Designing a minibinder against a bacterial 1,4-dihydroxy-2-naphthoyl-CoA hydrolase

The starting design is a 68-residue minibinder that lays one strand alongside a strand of the target, a bacterial 1,4-dihydroxy-2-naphthoyl-CoA hydrolase, and rests a helix nearby. All structures and binding effects described here are computed, not measured.

Target sequence: MPRLVQSATHIMRDVSVAAAARVRWGECDLQGHAYYASYIPWFDLGREKFALDVGADYRKYQIATTDLYVRYHQPAKYLDELVIRTWAAAPGTLTYYYEIYRKNGGQLLAEARTVHAFVDAERGVLTKIPDDMHHAFVEFLESYRKRKNDPAPAEGSESCSVSAEHLPAGSPRKSGETS

Starting binder: DEDFLEFFEKIMSAFLREREDDDDDNTIVLVVRMIRIDGKFYYRIFLFSDDDDPESIFVAVFAAARRS

Predicted starting complex, target first:
């Protein structure tokens, strides 16, 4: 696994998740460059993995994407192996942030954010994030903050933020004990 | 959300195929925003280069999927 060292983005190591994809034939034009629209499903992979790791069950809610912003830096090319780093912020509305890197070489190919609102089915009106989902996010972030404040372990541990087996559920011992 | 992604991908793929990427260092920016008109939801799409020219390269509006 290539090391994505971004000391300025502490969030990516501790509160972000990584999903993987490989650029496929149908996602590219004749020159082997991915279409701009092909990136959107890659962002979805990251958002889904983040939600699963947090333990948020989106199927309980009606959720609308209200905004998408993407900045494309370098083209993803046919057969590139991608790492999709995803993290979230949830005061009020739910915002996801994404970075897509080429695994070999670590180049940033694109960065993005999506904003989500919850739909009140009776009124057809966009509302804020439900309290239980907000609490799940807060507990996930607090588990990260507690781990960050522990005395650092020996430097030899590459913190693979990738799918830590422990979920920050909040009821059992905080996941800080689990690495 | 499959319906939205499939529809969006078809439109953007056709549009991008005609533009061909070029060699200049311009960063491409995509902005999509949900708007509400007469109680119905739509997506407005902007696609533009990050040069100095304030250009609205592509603007499209289409009905939001029933699940979005």
């Amino acid at each position: 696994m290539p090391r994505l060292v971004q000391s300025a983005t502490h969030i990516m190591r501790d509160v972000s998740v990584a999903a993987a994809a490989r650029v496929r034939w149908g996602e590219c034009d004749l020159q082997g460059h991915a279409y701009y629209a092909s990136y959107i499903p890659w962002f979805d992979l990251g958002r889904e993995k983040f939600a699963l790791d947090v333990g948020a069950d989106y199927r309980k809610y009606q959720i609308a994407t209200t905004d998408l912003y993407v900045r494309y830096h370098q083209p993803a090319k046919y057969l590139d192996e991608l790492v999709i780093r995803t993290w979230a912020a949830a005061p009020g509305t739910l915002t996801y942030y994404y970075e897509i890197y080429r695994k070999n070489g670590g180049q940033l190919l694109a960065e993005a954010r999506t904003v989500h609102a919850f739909v009140d089915a009776e009124r057809g009106v966009l509302t804020k994030i439900p309290d239980d989902m907000h609490h799940a996010f807060v507990e996930f972030l607090e588990s990260y903050r507690k781990r960050k404040n522990d005395p650092a372990p020996a430097e030899g541990s590459e913190s693979c933020s990738v799918s830590a087996e422990h979920l920050p559920a909040g009821s059992p011992r905080k996941s800080g004990e689990t690495s | 959300d499959e319906d939205f992604l499939e529809f969006f991908e078809k439109i953007m793929s056709a549009f991008l195929r005609e533009r061909e990427d070029d060699d200049d260092d311009n960063t491409i920016v995509l902005v999509v925003r949900m708007i509400r008109i007469d109680g119905k939801f739509y997506y407005r799409i902007f696609l533009f280069s990050d040069d100095d020219d304030p250009e609205s390269i592509f603007v499209a509006v289409f009905a939001a999927a029933r699940r979005s």

On the binder's first strand, Ile28, Leu30, Val32 and Met34 make backbone hydrogen bonds with target Tyr72, Val70, Leu68 and Thr66, respectively. The binder's first helix lies against target Tyr35, Tyr36, Ala37 and Ile40. Binder Arg33 and Asp50 form salt bridges with target Asp67 and Arg71. Each trial mutates the best design so far and is compared with it.

Q: What do R66P and S68Q do at the binder's tail?

A: Predicted binding is stronger, and both mutations carry forward. Neither position holds a steady target contact before or after. The binder shifts, however, bringing its Leu5 against target Pro41 and its Phe8 against target Tyr36 and Tyr72. Any benefit from the tail is presumably indirect.

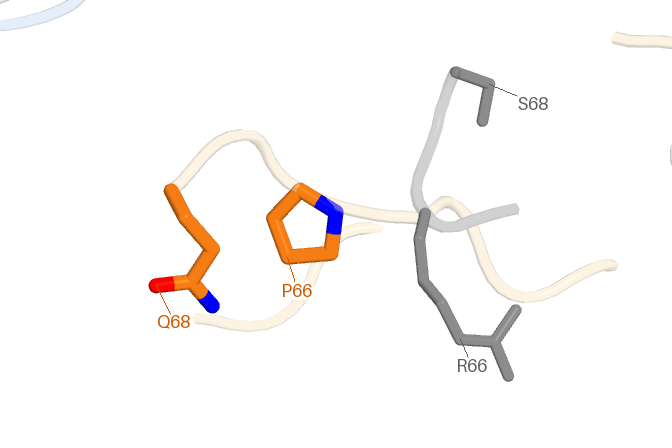
S68Q and R66P are shown with the old binder laid onto the new pose, old side chains gray and new ones orange; target residues, blue in the close-ups, are too distant to draw. Each close-up shows one of several predicted models, with close polar atoms joined by dashes; the text goes by what most predictions agree on, which may be fewer bonds.

Q: How does the design fare with V32L on the first strand and R67I in the tail?

A: Predicted affinity is about the same, so neither is kept. Like valine, binder Leu32 touches target Leu68 and hydrogen-bonds to its backbone, suggesting that either side chain fits. Binder position 67 gives up only a faint contact with target Gln62 and Ile63.

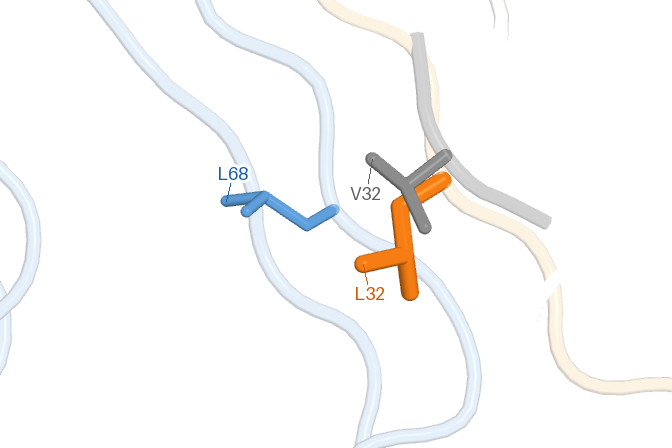
V32L is shown with target Leu68.

Q: What follows from F4E, F8W and L16I in the helix, with T27I just before the strand?

A: The set is expected to hurt and is dropped. Binder Phe8 lay against target Tyr36, Ala37, Ile40 and Tyr72, whereas tryptophan only grazes Ala37 and Ile40. Binder Glu4 and Ile16 have no steady contact, while position 27 stays on target Arg71. The pose moves, and binder Leu5 and Glu9 lose packing too. A poorer fit of the helix is the likely cause.

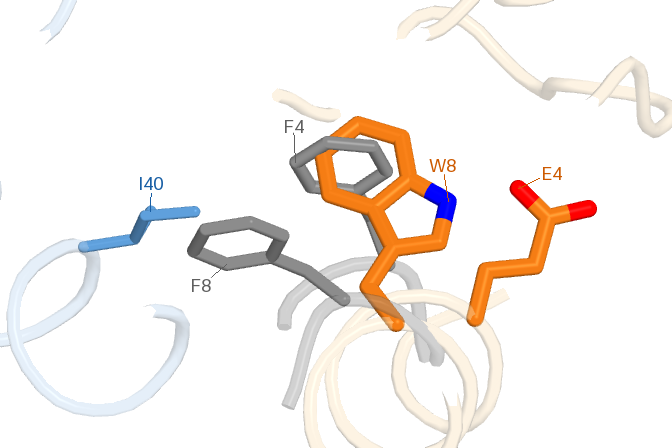
F8W and F4E appear with target Ile40, the old binder laid onto the new pose.

Q: What about E9Q in the helix and V29I on the strand?

A: Predicted affinity is higher, and both are kept. Binder Gln9, like the glutamate, rests on target Tyr35 and hydrogen-bonds to the backbone of Tyr36 and Ala37. Binder Ile29, like the valine, touches target Tyr69 and Arg71. A charge is gone and a little nonpolar bulk is added, but the unchanged contacts do not explain the gain.

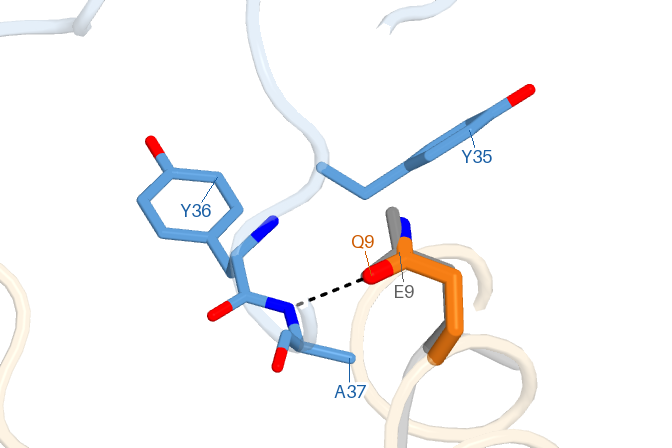
E9Q is shown with target Tyr35, Tyr36 and Ala37.

Q: What happens when F8L and M12F in the helix join D50E and S56D in loops?

A: Together they are expected to help, and all four carry forward. Binder Leu8 merely brushes target Ala37 and Ile40, but Phe12 reaches target Tyr72 as well as Tyr36, where methionine met only Tyr36. The new ring seems to take over the tyrosines from the old Phe8. Binder Glu50 keeps the salt bridge to target Arg71, though Ile29 leaves that arginine, and position 56 has no steady contact. No single mutation can be credited.

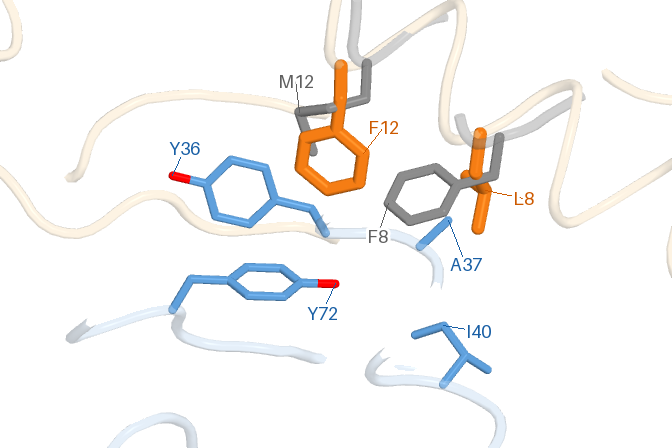
F8L and M12F appear with target Tyr36, Ala37, Ile40 and Tyr72.

Q: How do F12W and E50F compare?

A: Predicted binding is much weaker, and the pair is discarded. Binder Trp12 still meets target Tyr36 and Tyr72, but binder Leu16 loses Tyr36. Binder Phe50 lies against target Arg71 with no charge to pair with it. Either the bulkier ring or the missing salt bridge could be responsible.

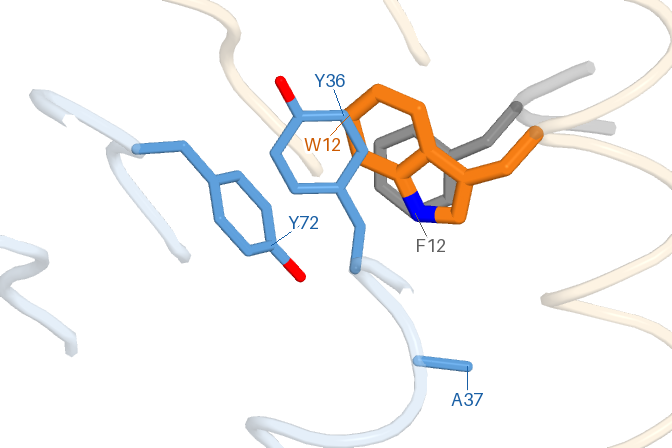
F12W is shown with target Tyr36, Ala37 and Tyr72.

Q: And F12L with the loop mutation D25R?

A: Predicted affinity is lower, so binder Phe12 and Asp25 stay. Leucine touches target Tyr36 and Ala37 but misses Tyr72, which suggests that the ring's reach matters. Binder Arg25 also loses the aspartate's faint contact with target Met1.

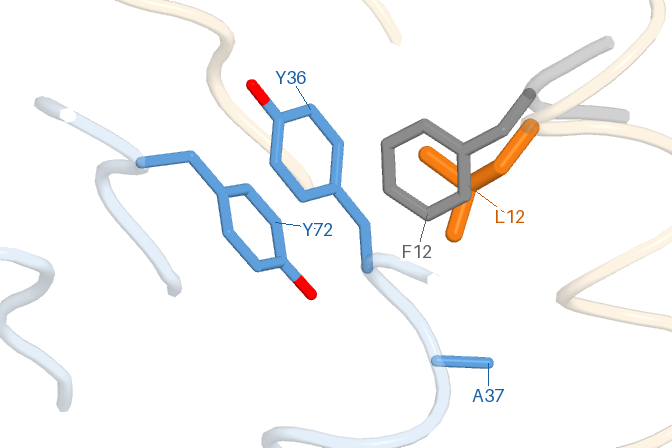
F12L is shown with target Tyr36, Ala37 and Tyr72.

Q: What comes of Q9E, F12H, T27S and V31P?

A: They are expected to hurt badly and are not kept. The variant cannot be placed reliably, so its contacts are unknown. Binder Val31 rested on target Tyr69, and proline, lacking a backbone NH, may disrupt the pairing strand. Histidine also puts a more polar ring where binder Phe12 met the target's tyrosines.

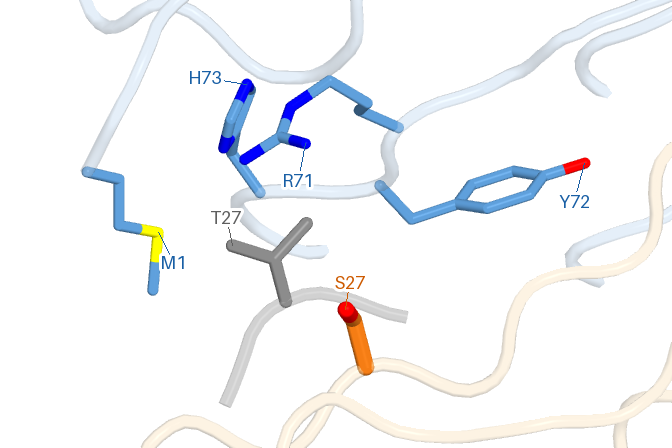
T27S appears with target Met1, Arg71, Tyr72 and His73, the variant laid onto the earlier design's pose.

Q: What is the effect of F12E, L30V, V32A and R67E?

A: Predicted affinity is far lower, and the set is dropped. Its position on the target is uncertain. Binder Leu30 and Val32 covered target Val70 and Leu68, and shorter side chains plausibly leave gaps. Glutamate at binder position 12 would also bring a charge to a largely nonpolar site.

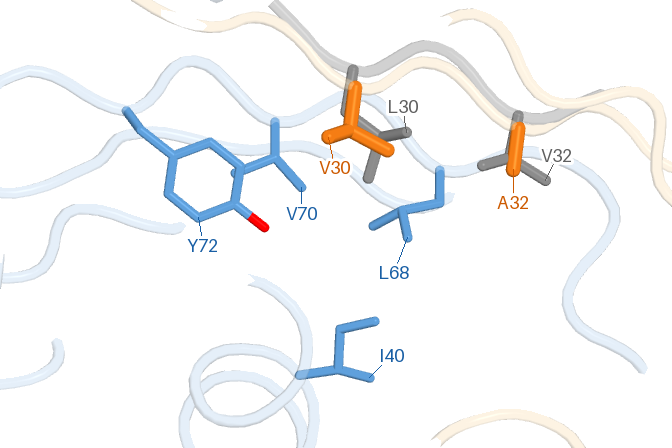
L30V and V32A are shown with target Ile40, Leu68, Val70 and Tyr72.

Q: Where do L8R, F12M and M34Y lead?

A: Predicted binding is far weaker, and none is retained. No trustworthy pose emerges. Methionine served at binder position 12 earlier, but with Phe8 beside it; now neither position has a ring for the target's tyrosines. Binder Arg8 would add charge near target Ile40, and tyrosine may fit less well than binder Met34 against target Thr66.

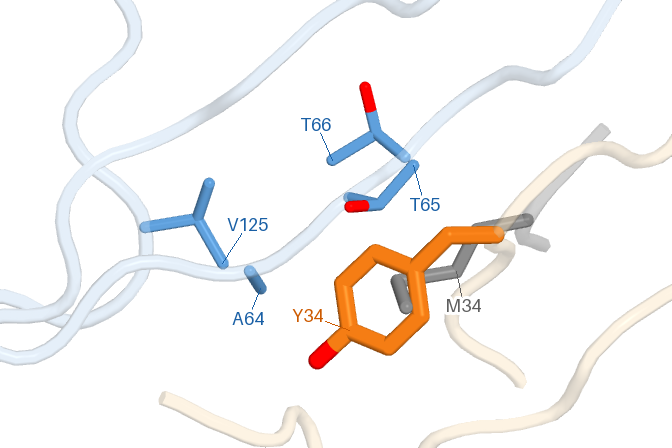
M34Y appears with target Ala64, Thr65, Thr66 and Val125.

Q: How about L30F, E50A and Q68N?

A: The trio is expected to hurt considerably and is set aside. Binder Phe30 keeps its backbone bond and packing with target Val70 and adds Ile40 and Leu68, while binder Ile28 loses target Tyr36. Binder Ala50 cannot form the salt bridge with target Arg71, and position 68 still just skims target Gln62. Touching more of the target need not mean fitting it better.

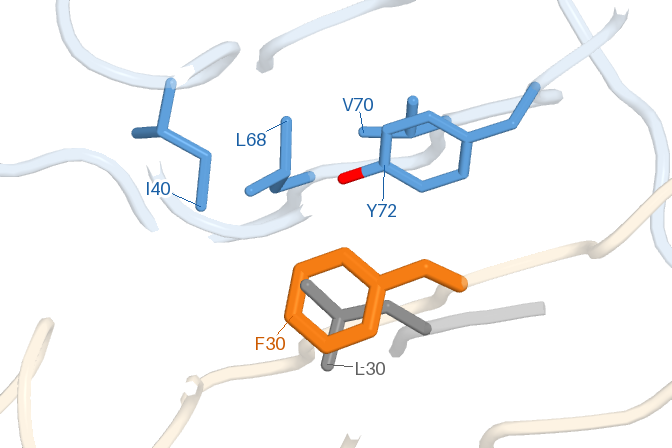
L30F is shown with target Ile40, Leu68, Val70 and Tyr72.

Q: What do I28V, R33Y, M34I and E50D do together?

A: Predicted affinity is much lower, so all are dropped. With no dependable pose, the reasons are guesses. Tyrosine removes the charge that binder Arg33 paired with target Asp67, and valine offers target Tyr36 and Tyr72 less surface than binder Ile28 did. Aspartate at binder position 50 bridged to target Arg71 in the starting design, making it a less likely culprit.

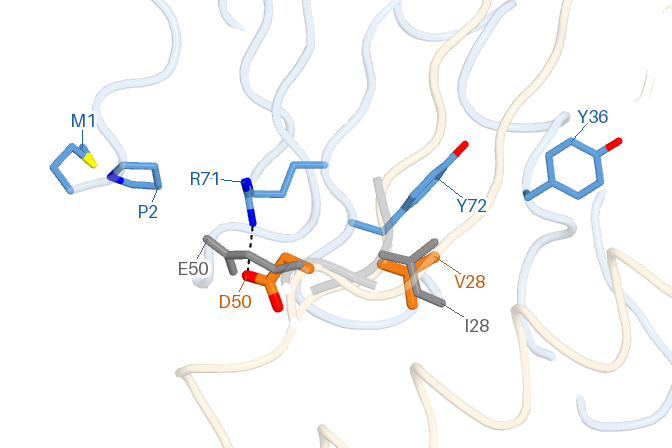
I28V and E50D appear with target Met1, Pro2, Tyr36, Arg71 and Tyr72.

Q: What happens with L5R, I28V and L30K?

A: Predicted binding is much weaker, and the variant is discarded. Its placement is unresolved. Binder Leu5 sat on target Ile40 and Pro41, and Leu30 on target Val70. Charged replacements would probably be costly to bury against these nonpolar residues.

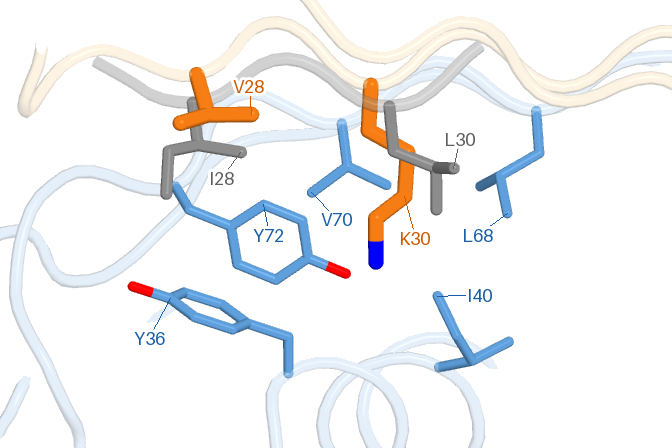
I28V and L30K are shown with target Tyr36, Ile40, Leu68, Val70 and Tyr72, the variant laid onto the earlier design's pose.

Q: How does the binder respond to L30F, V32W, Y43S and R67I?

A: This combination is expected to hurt a great deal and is not kept. Binder Phe30 touches target Leu68 and Val70, Trp32 spreads over target Thr65 through Leu68, and Ile67 meets target Ala64. Yet the pose shifts, binder Ile28 leaves target Tyr36, and Ser43 lacks the tyrosine's hydrogen bond to the backbone of target Thr65. The large rings may crowd the paired strands, although their backbone bonds survive.

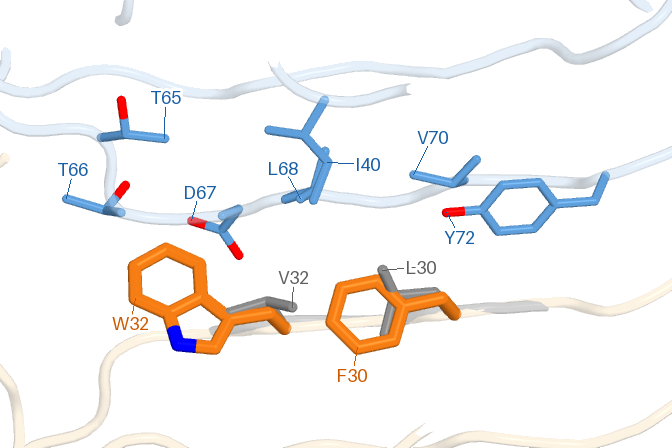
L30F and V32W appear with target Ile40, Thr65, Thr66, Asp67, Leu68, Val70 and Tyr72.

Q: What about L5E, L8Q, Q9R and L16R, all in the helix?

A: Predicted affinity is far lower, and the helix stays as it was. Binder positions 5, 9 and 16 lose steady contact, and although Gln8 meets target Ala37, the pose changes and binder Phe12 loses target Tyr72. This patch appears to suit a mostly nonpolar helix face.

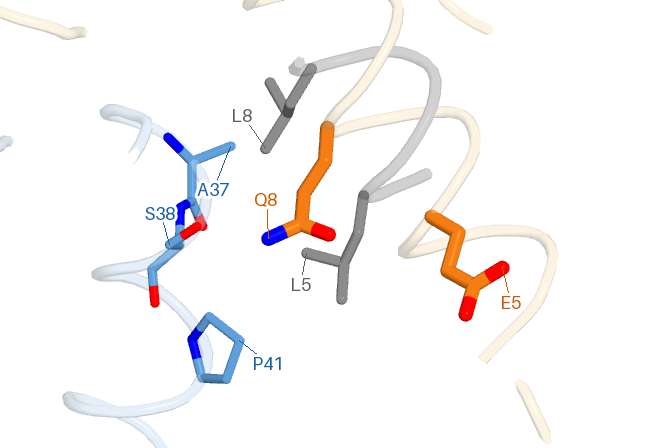
L5E and L8Q are shown with target Ala37, Ser38 and Pro41, the old binder laid onto the new pose.

Q: What results from L8T, V31F and R33E?

A: Predicted binding is weaker, so these are dropped. Binder Thr8 only grazes target Ile40, and Phe31 rests on target Tyr69 as valine did. The likeliest cause is binder Glu33, which replaces the salt bridge to target Asp67 with a nearby like charge.

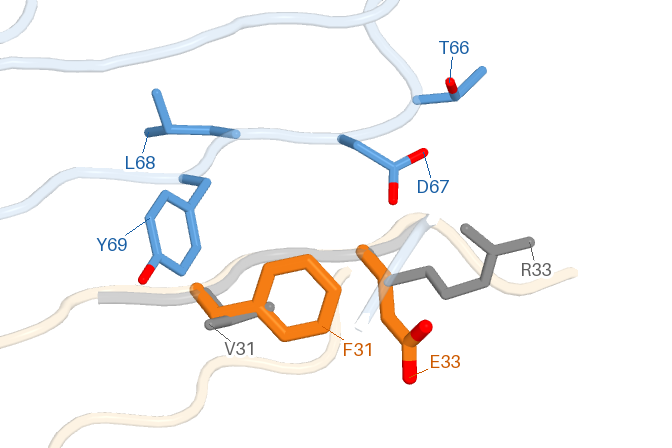
V31F and R33E appear with target Thr66, Asp67, Leu68 and Tyr69.

Q: How do L5V and L30F fare as a pair?

A: They are expected to hurt severely, and neither is kept. Binder Val5 loses target Ile40 and Pro41 and only brushes Ala37. Binder Phe30 lies on target Leu68 and Val70, and binder Ile28 again loses target Tyr36. L30F recurs in large predicted losses, which suggests the ring is too bulky, though it always has accompanying mutations.

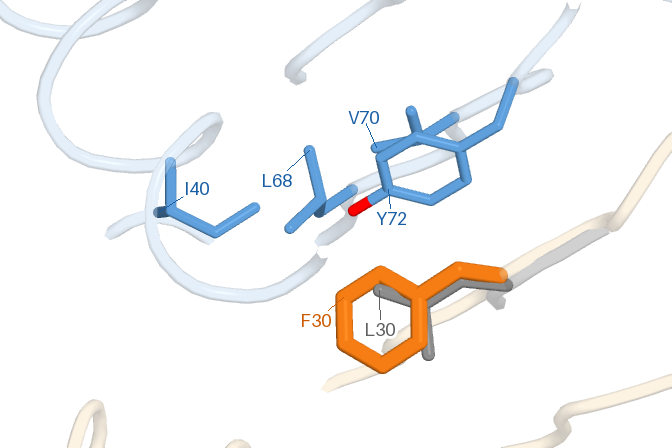
L30F is shown with target Ile40, Leu68, Val70 and Tyr72.

Q: What follows from L16F in the helix, V61L on the third strand and A64I in the tail?

A: Predicted affinity is higher, and all three are kept. Binder Phe16 lies on target Tyr36, as leucine did, perhaps offering it a broader surface. Binder positions 61 and 64 have no steady contact before or after, while Thr27 gains a hydrogen bond to target His73. Binder Ile28 loses target Tyr36 here too, so that loss alone is unlikely to explain the L30F results.

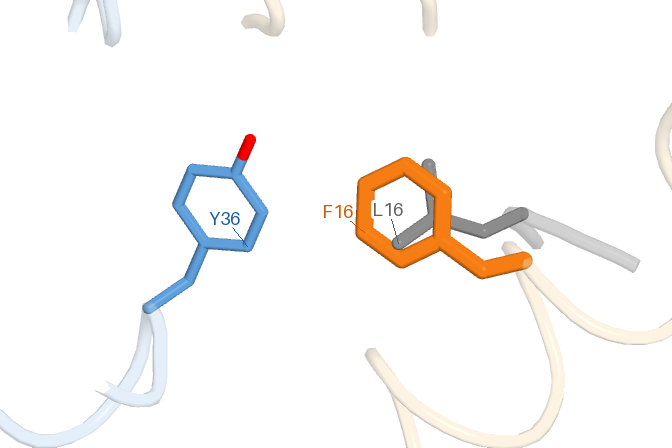
L16F is shown with target Tyr36.

The best design overall carries F8L, E9Q, M12F, L16F, V29I, D50E, S56D, V61L, A64I, R66P and S68Q. Its interface is confidently modelled, and its predicted binding is far stronger than the starting design's.

Final binder: DEDFLEFLQKIFSAFFREREDDDDDNTIILVVRMIRIDGKFYYRIFLFSEDDDPEDIFVALFAIAPRQ

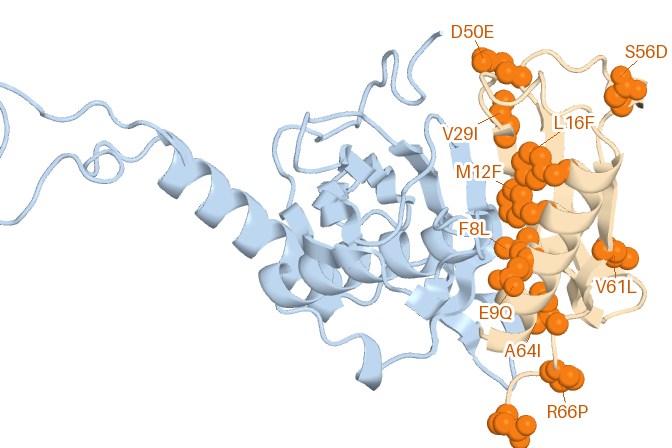
The final complex shows the target in pale blue and the binder in pale orange, with side chains that differ from the start as orange spheres.

The predictions favor a binder that pairs a strand with target Thr66 through Tyr72, using Ile28, Leu30, Met34 and valine or leucine at position 32, with binder Ile29 and Val31 on target Tyr69. On the binder's helix, they favor Leu5 against target Ile40 and Pro41, Gln9 on target Tyr35, Phe12 against target Tyr36 and Tyr72, and Phe16 on target Tyr36. Around this core, they favor binder Arg33 opposite target Asp67, an acidic residue at binder position 50 opposite target Arg71, and hydrogen bonds from binder Tyr43 and Thr27 to the target's Thr65 backbone and His73.

Since the mutations came in groups, the warnings are inferences. The predictions argue against charges at binder positions 5, 12, 16 and 30, large rings at 30 and 32, shortened side chains at 5, 28, 30 and 32, proline in the pairing strand, and giving up either salt bridge.